# Nanobody substitutions against a DUF488 family protein

The target is a DUF488 family protein from Bacilli.

Target sequence: MIQKKRIYDQYLADSDGKRILVDRLWPRGVKKSDAHVDDWAKALAPSNGLRKAWHQGDIDYSRFAQDYQKELSESDDAQAYCQKLLDWESQGTVTLLYAAKNQEENHVLVLMDYLDQFNKETEK

Starting nanobody, numbered sequentially along the chain: EVQLVESGGGLVQAGGSLRLFCAASGFTDSGGVMAWLRQAPGKRREWVALISKSGLTLYADSVKDRFTISRDNAKNTVSLQMNSLKPEDTAIYFCARSLRVATYLWGQGTQVTVSS

Here is the predicted structure of the unmutated complex.
Amino acid sequence: MIQKKRIYDQYLADSDGKRILVDRLWPRGVKKSDAHVDDWAKALAPSNGLRKAWHQGDIDYSRFAQDYQKELSESDDAQAYCQKLLDWESQGTVTLLYAAKNQEENHVLVLMDYLDQFNKETEK
Amino acid sequence: EVQLVESGGGLVQAGGSLRLFCAASGFTDSGGVMAWLRQAPGKRREWVALISKSGLTLYADSVKDRFTISRDNAKNTVSLQMNSLKPEDTAIYFCARSLRVATYLWGQGTQVTVSS
Repeated sequence: MIQKKRIYDQYLADSDGKRILVDRLWPRGVKKSDAHVDDWAKALAPSNGLRKAWHQGDIDYSRFAQDYQKELSESDDAQAYCQKLLDWESQGTVTLLYAAKNQEENHVLVLMDYLDQFNKETEK
Repeated sequence: EVQLVESGGGLVQAGGSLRLFCAASGFTDSGGVMAWLRQAPGKRREWVALISKSGLTLYADSVKDRFTISRDNAKNTVSLQMNSLKPEDTAIYFCARSLRVATYLWGQGTQVTVSS
């Protein structure tokens, strides 16, 4: 399964599985040696321009989600990372790590929705 | 149309090394995401390694640090260097080009057999 967790929340070695950071920048106040991040998938993060447009209120969350999924579909690096996440999920839990405080509207929820369309197609 | 032809497979002892090659033709750019996949007897086909247009490389956990994917756009080739081979690496290895996430065009495959 794929789940999300803020990188500042407690590391759970027995249940977190693969811990994949999906932010463009390394989170403030987190030492890499302490973070237990298995991979830093920068290519899965929204572009800086799209992130700024959303945070400044130039676009709403629905438009942000639409444009972010378009970025994912148009990036070879993002597509490669999506394939790797689906492979890891087939073997266990994947935890997507992020720094944003808003747990109701964030890019990780959008990414999880994007990935969910492929899980129905990968069963046998 | 893209055509993909694998070579370099064979029989090798556990702990040994082998290098696979893929000749790619018929695509109109330096290629999108290229991959190696494998299928062991009685198993589903699984991905092994990916390389993006920008040179980003990604590996399955089972082969990380033992296998290296590389590409040569001038020669239209993709290769897979396989070191520290194990019997569980025995499979038919396919070169592939990504069409979209989880959708690939593959070649005919080349057999790799690792004896203990």

Nothing here is measured: all structures and effects on binding are model predictions.

## Variant 1

What does V101T, in the binder's CDR3, do to the starting design?

Prediction: The calculation disfavors it. Threonine trades one of valine's methyl groups for a hydroxyl, but neither design can be placed reliably on the target, so no contact explains the difference. The starting design serves as the baseline.

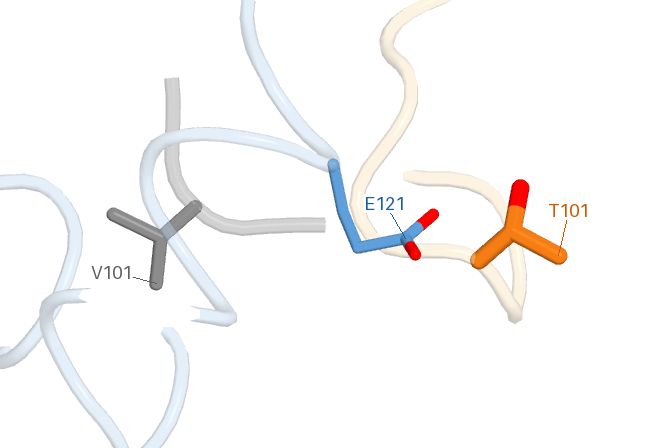
V101T near target E121, with the old binder overlaid on the new pose; in close-ups the old side chain is gray, the new one orange and target residues blue. These views use one predicted model apiece and draw its polar contacts as dashes; a bond that most other predictions lack is treated as absent in the text.

## Variant 2

How does the neighboring CDR3 substitution R100Y fare?

Prediction: It is expected to reduce affinity. A flexible, positive side chain becomes a neutral aromatic one, but the binding orientation remains uncertain and the cause is unclear.

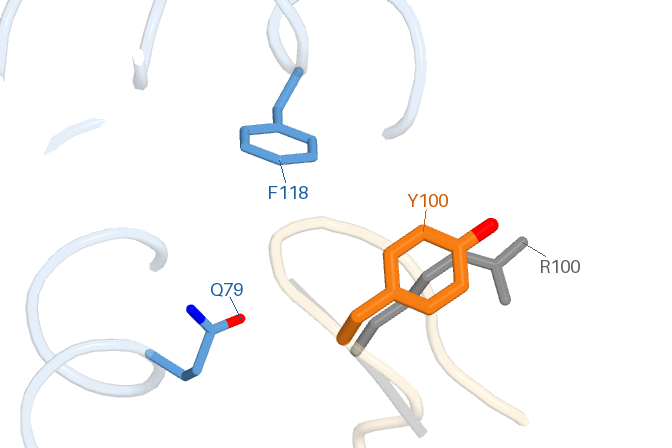
R100Y with target Q79 and F118.

## Variant 3

What happens with S54Y in CDR2?

Prediction: This variant is disfavored. Tyrosine keeps a hydroxyl but carries it on a much larger side chain. With both poses unresolved, the result cannot be traced to a contact.

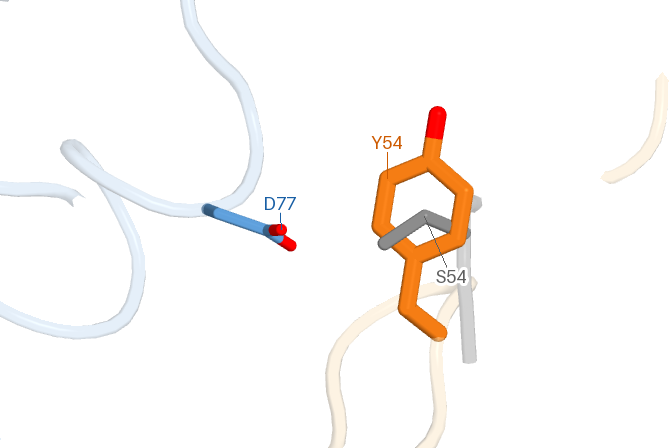
S54Y with target D77.

## Variant 4

What is the effect of L58Q, also in CDR2?

Prediction: Lower affinity is expected. A polar amide replaces a hydrophobic group, though again there is no dependable interface to interpret.

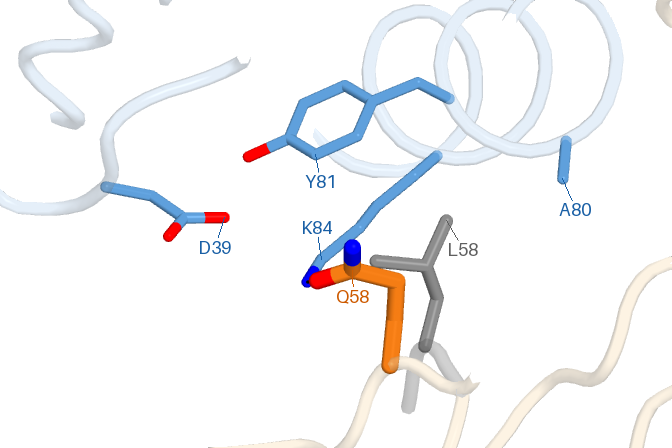
L58Q with target D39, A80, Y81 and K84.

## Variant 5

How does Y104L, in CDR3, compare with the baseline?

Prediction: The calculation disfavors removing the ring and its hydroxyl. Placement is still uncertain and offers no explanation, and the starting design remains the baseline.

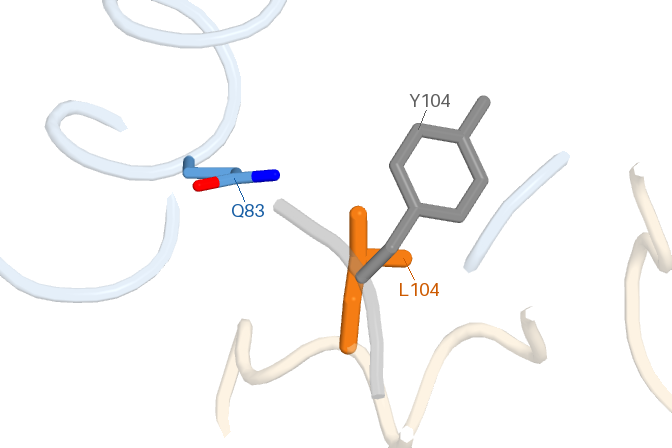
Y104L near target Q83, with the old binder overlaid on the new pose.

## Variant 6

What follows from L50W in CDR2?

Prediction: It is expected to enhance affinity greatly. A well-defined complex appears, with binder W50 resting against target Q83, K84 and D87 on a helix. The broad indole ring may help settle the nanobody by covering the nonpolar parts of these side chains. L50W enters the baseline.

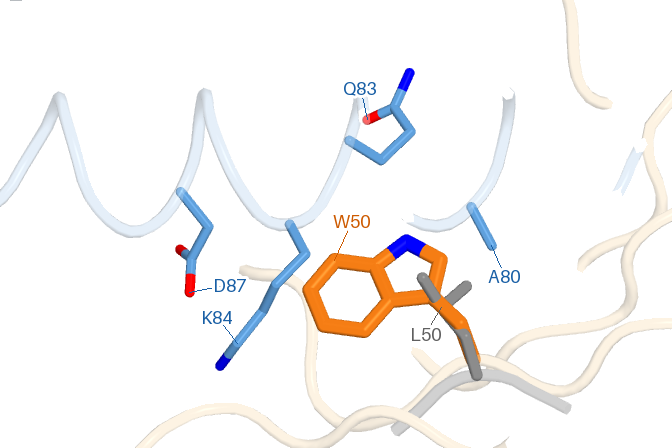
L50W with target A80, Q83, K84 and D87.

## Variant 7

How does the new baseline respond to T103R in CDR3?

Prediction: The substitution is strongly disfavored. Binder T103 has no consistent contact with the target, yet with arginine the complex is no longer well defined. No direct contact explains this, though the added length and charge could disturb the loop.

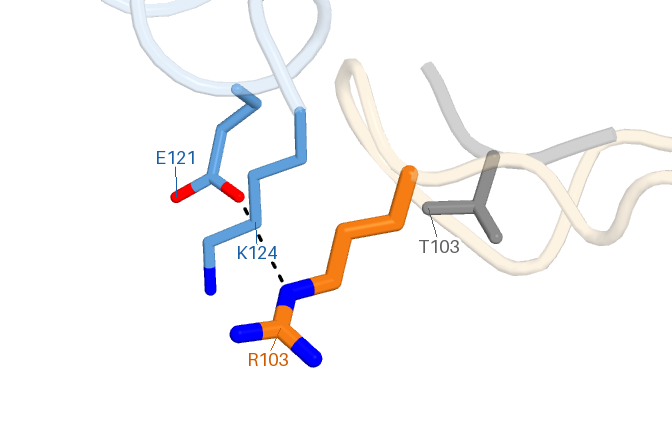
T103R with target E121 and K124.

## Variant 8

What do L56W and L58H do together in CDR2?

Prediction: A large reduction in affinity is expected. In the baseline, binder L56 lies against target D77 and Y81, and binder L58 against target A80, Y81 and K84. The variant has no reliable placement. Rigid rings may fit around target Y81 less well than leucines, but the two effects cannot be separated.

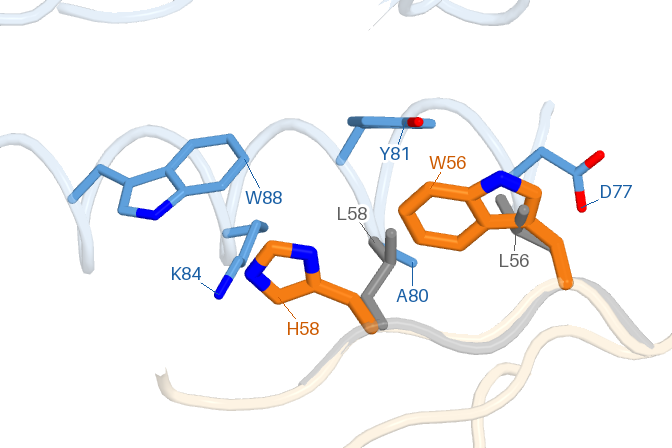
L56W and L58H with target D77, A80, Y81, K84 and W88, the variant overlaid on the earlier design's pose.

## Variant 9

What about G32I in CDR1 combined with L56H in CDR2?

Prediction: The calculation strongly disfavors the pair, and the orientation becomes uncertain. Binder G32 only grazes target D76, and isoleucine there adds bulk and restricts the backbone. Histidine is more polar than binder L56, which covers target D77 and Y81. Either substitution, or both, could be responsible.

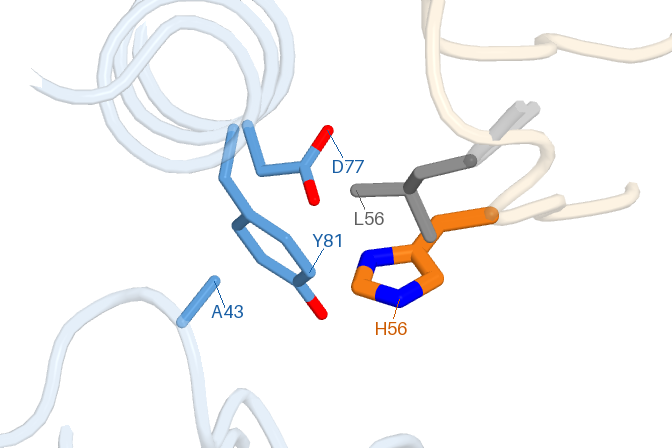
L56H with target A43, D77 and Y81.

## Variant 10

How do V33A in CDR1 and A102R in CDR3 fare together?

Prediction: They are expected to reduce affinity sharply. Baseline V33 contacts target D76 and A80, while baseline A102 contacts target F118 and E121; the variant's pose is unresolved. Shrinking the valine may leave a gap, and arginine may crowd the alanine's site despite the nearby negative charge. Neither effect is isolated.

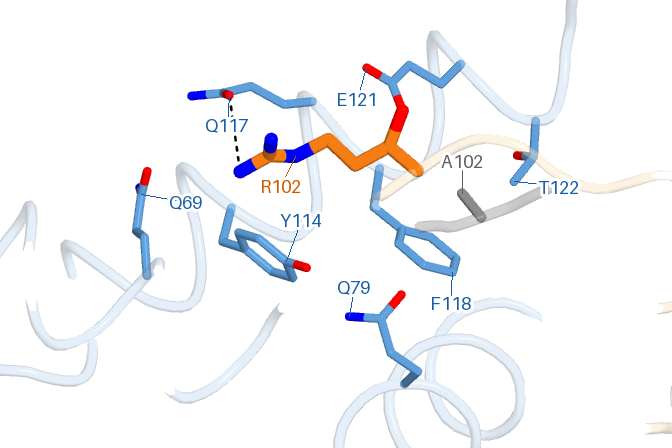
A102R with target Q69, Q79, Y114, Q117, F118, E121 and T122.

## Variant 11

What does G31L do in CDR1?

Prediction: It is heavily disfavored. Binder G31 makes only glancing contact with target D76, and with leucine the model cannot settle on an arrangement. The loop may need glycine's backbone freedom or small size.

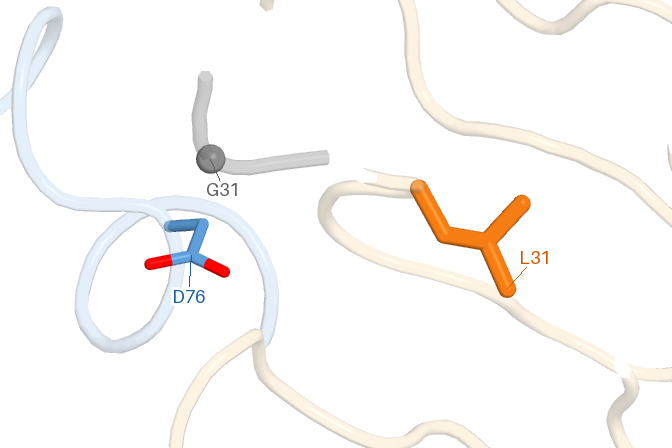
G31L near target D76, the variant overlaid on the earlier design's pose.

## Variant 12

What is the effect of V101T in CDR3 now that the baseline carries L50W?

Prediction: Expected affinity is essentially unchanged. Binder V101 contacts target Q79 and F118, whereas threonine retains only F118. Their similar branched shapes may make them nearly interchangeable in this setting. The baseline keeps valine.

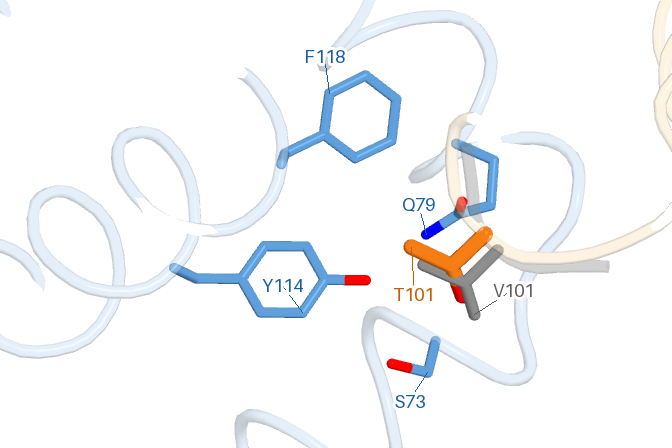
V101T with target S73, Q79, Y114 and F118.

## Variant 13

How does S98R in CDR3 compare?

Prediction: The calculation favors it. Serine makes no lasting contact, but arginine forms a salt bridge with target D76 and lies against target Q79. The backbone of binder V33 also gains a hydrogen bond to target D76. Arginine's reach and positive charge plausibly suit this acidic patch. S98R joins L50W in the baseline.

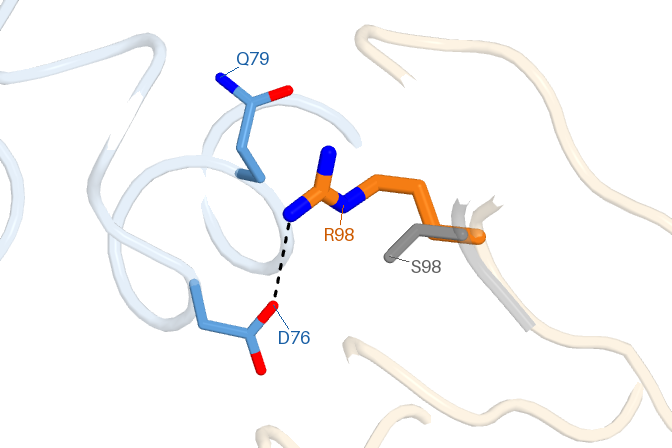
S98R with target D76 and Q79.

## Variant 14

What happens when CDR2 receives L58I?

Prediction: Affinity is expected to fall steeply. Binder L58 nestles among target A80, Y81 and K84, while the isoleucine variant cannot be positioned reliably. The two residues are equally large and both hydrophobic, but isoleucine branches nearer the backbone, so shape probably matters here.

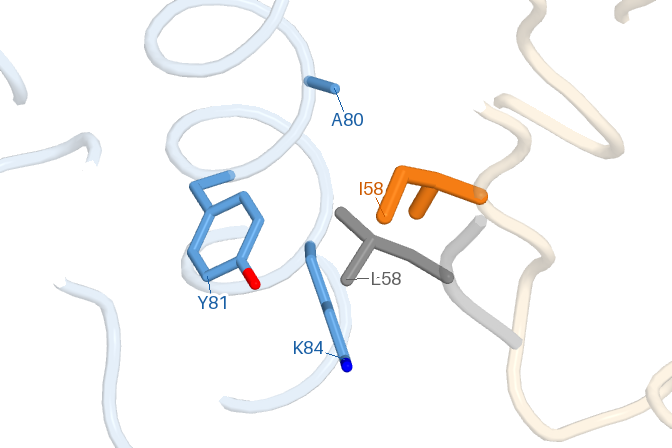
L58I with target A80, Y81 and K84.

## Variant 15

What do V101T and Y104W do together in CDR3?

Prediction: The pair is expected to enhance affinity. Baseline V101 contacts target S73 and F118; T101 instead makes a main-chain hydrogen bond with the backbone of target T122. Binder Y104 only brushes target Q83, whereas W104 leans on it and hydrogen bonds to target Q83 and N119. Tryptophan offers both a broad face and a hydrogen-bond donor, which may suit these amides.

The interface also rearranges. Binder R98 gives up its salt bridge with target D76 and hydrogen bonds to the backbone of target F118. Binder V33 and K53 lose their backbone hydrogen bonds to target D76, while V33 gains contact with target Q79 and framework W47 with target D87.

V101T alone is neutral in variant 12, but that baseline lacks R98, so neither substitution can take sole credit. Both are carried forward.

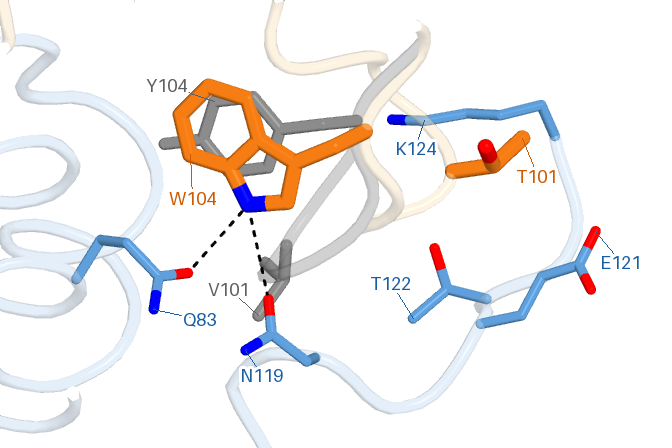
V101T and Y104W with target Q83, N119, E121, T122 and K124, the old binder overlaid on the new pose.

## Variant 16

How does R98W in CDR3 fare?

Prediction: It is strongly disfavored by the calculation. Baseline R98 lies against target F118 and hydrogen bonds to its backbone and to target N119. With tryptophan the pose becomes uncertain. A rigid ring with one donor probably cannot replace arginine's flexible reach and multiple donors.

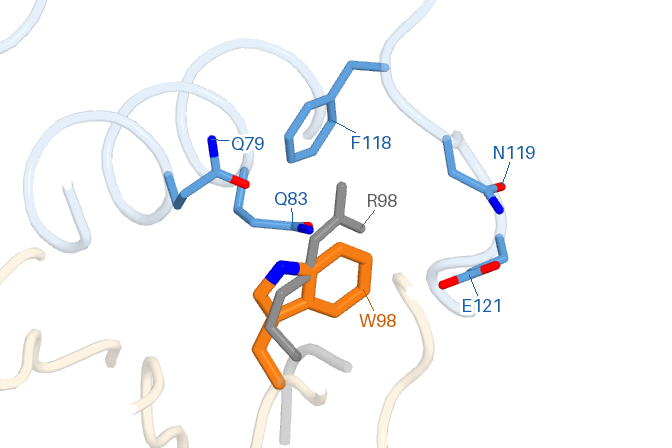
R98W with target Q79, Q83, F118, N119 and E121.

## Variant 17

What does W50L, restoring the original CDR2 residue, do to this baseline?

Prediction: The calculation favors the reversal. Binder L50 keeps tryptophan's contacts with target Q83 and K84 but loses D87, and binder V33 and K53 regain their backbone hydrogen bonds to target D76. Tryptophan may help define the pose with the original CDR3, while with the altered CDR3 the smaller leucine may let the loops seat better. W50L is kept.

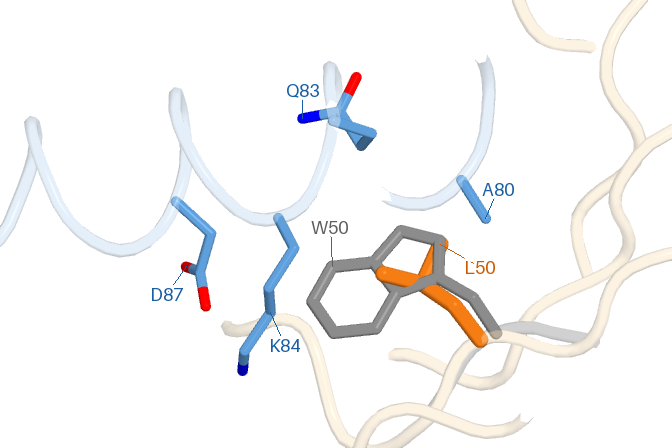
W50L with target A80, Q83, K84 and D87.

## What the predictions favor

Variant 17 is the best design overall. It differs from the start by S98R, V101T and Y104W, has a confidently modelled interface, and is expected to have much greater affinity.

Final sequence: EVQLVESGGGLVQAGGSLRLFCAASGFTDSGGVMAWLRQAPGKRREWVALISKSGLTLYADSVKDRFTISRDNAKNTVSLQMNSLKPEDTAIYFCARRLRTATWLWGQGTQVTVSS

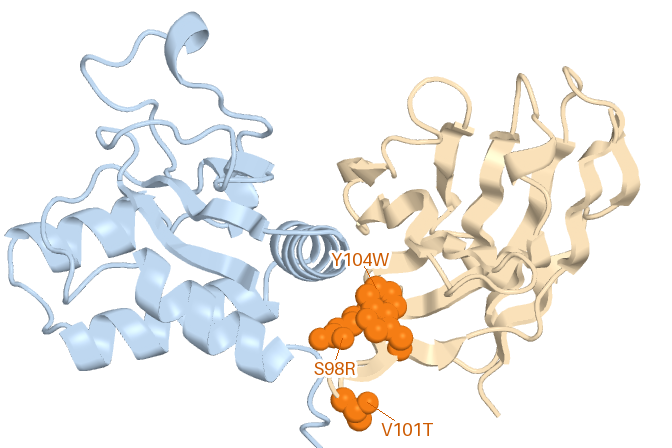
The final complex, with the target pale blue, the binder pale orange and side chains that differ from the start as orange spheres.

Along the target's helical stretch from D76 to D87, the predictions favor compact hydrophobic side chains flanked by polar contacts. Binder V33, L50, L56 and L58 cover the surface around target A80, Y81 and K84, with framework W47 against target Q83 and D87. Target D76 accepts hydrogen bonds from the backbones of binder V33 and K53, and target D77 from binder S52 and S54. The backbone of binder Y59 bonds to target K84, and binder D61 forms a salt bridge with target K18.

Near the target's C-terminus, the predictions favor hydrogen bonds from CDR3: arginine at binder position 98 reaching target F118 and N119, and the pairing of T101, whose backbone meets target T122, with W104, which links target Q83 and N119. Binder T103 rests against target E121.

The calculation argues against leucine at binder position 31, isoleucine at 58, tryptophan at 98 and arginine at 103, each strongly disfavored alone. Rings at 56 are suspect too, though they appear only in pairs. Bulk at binder position 50 depends on context: tryptophan is favored in the starting design, and leucine once the CDR3 substitutions are in place.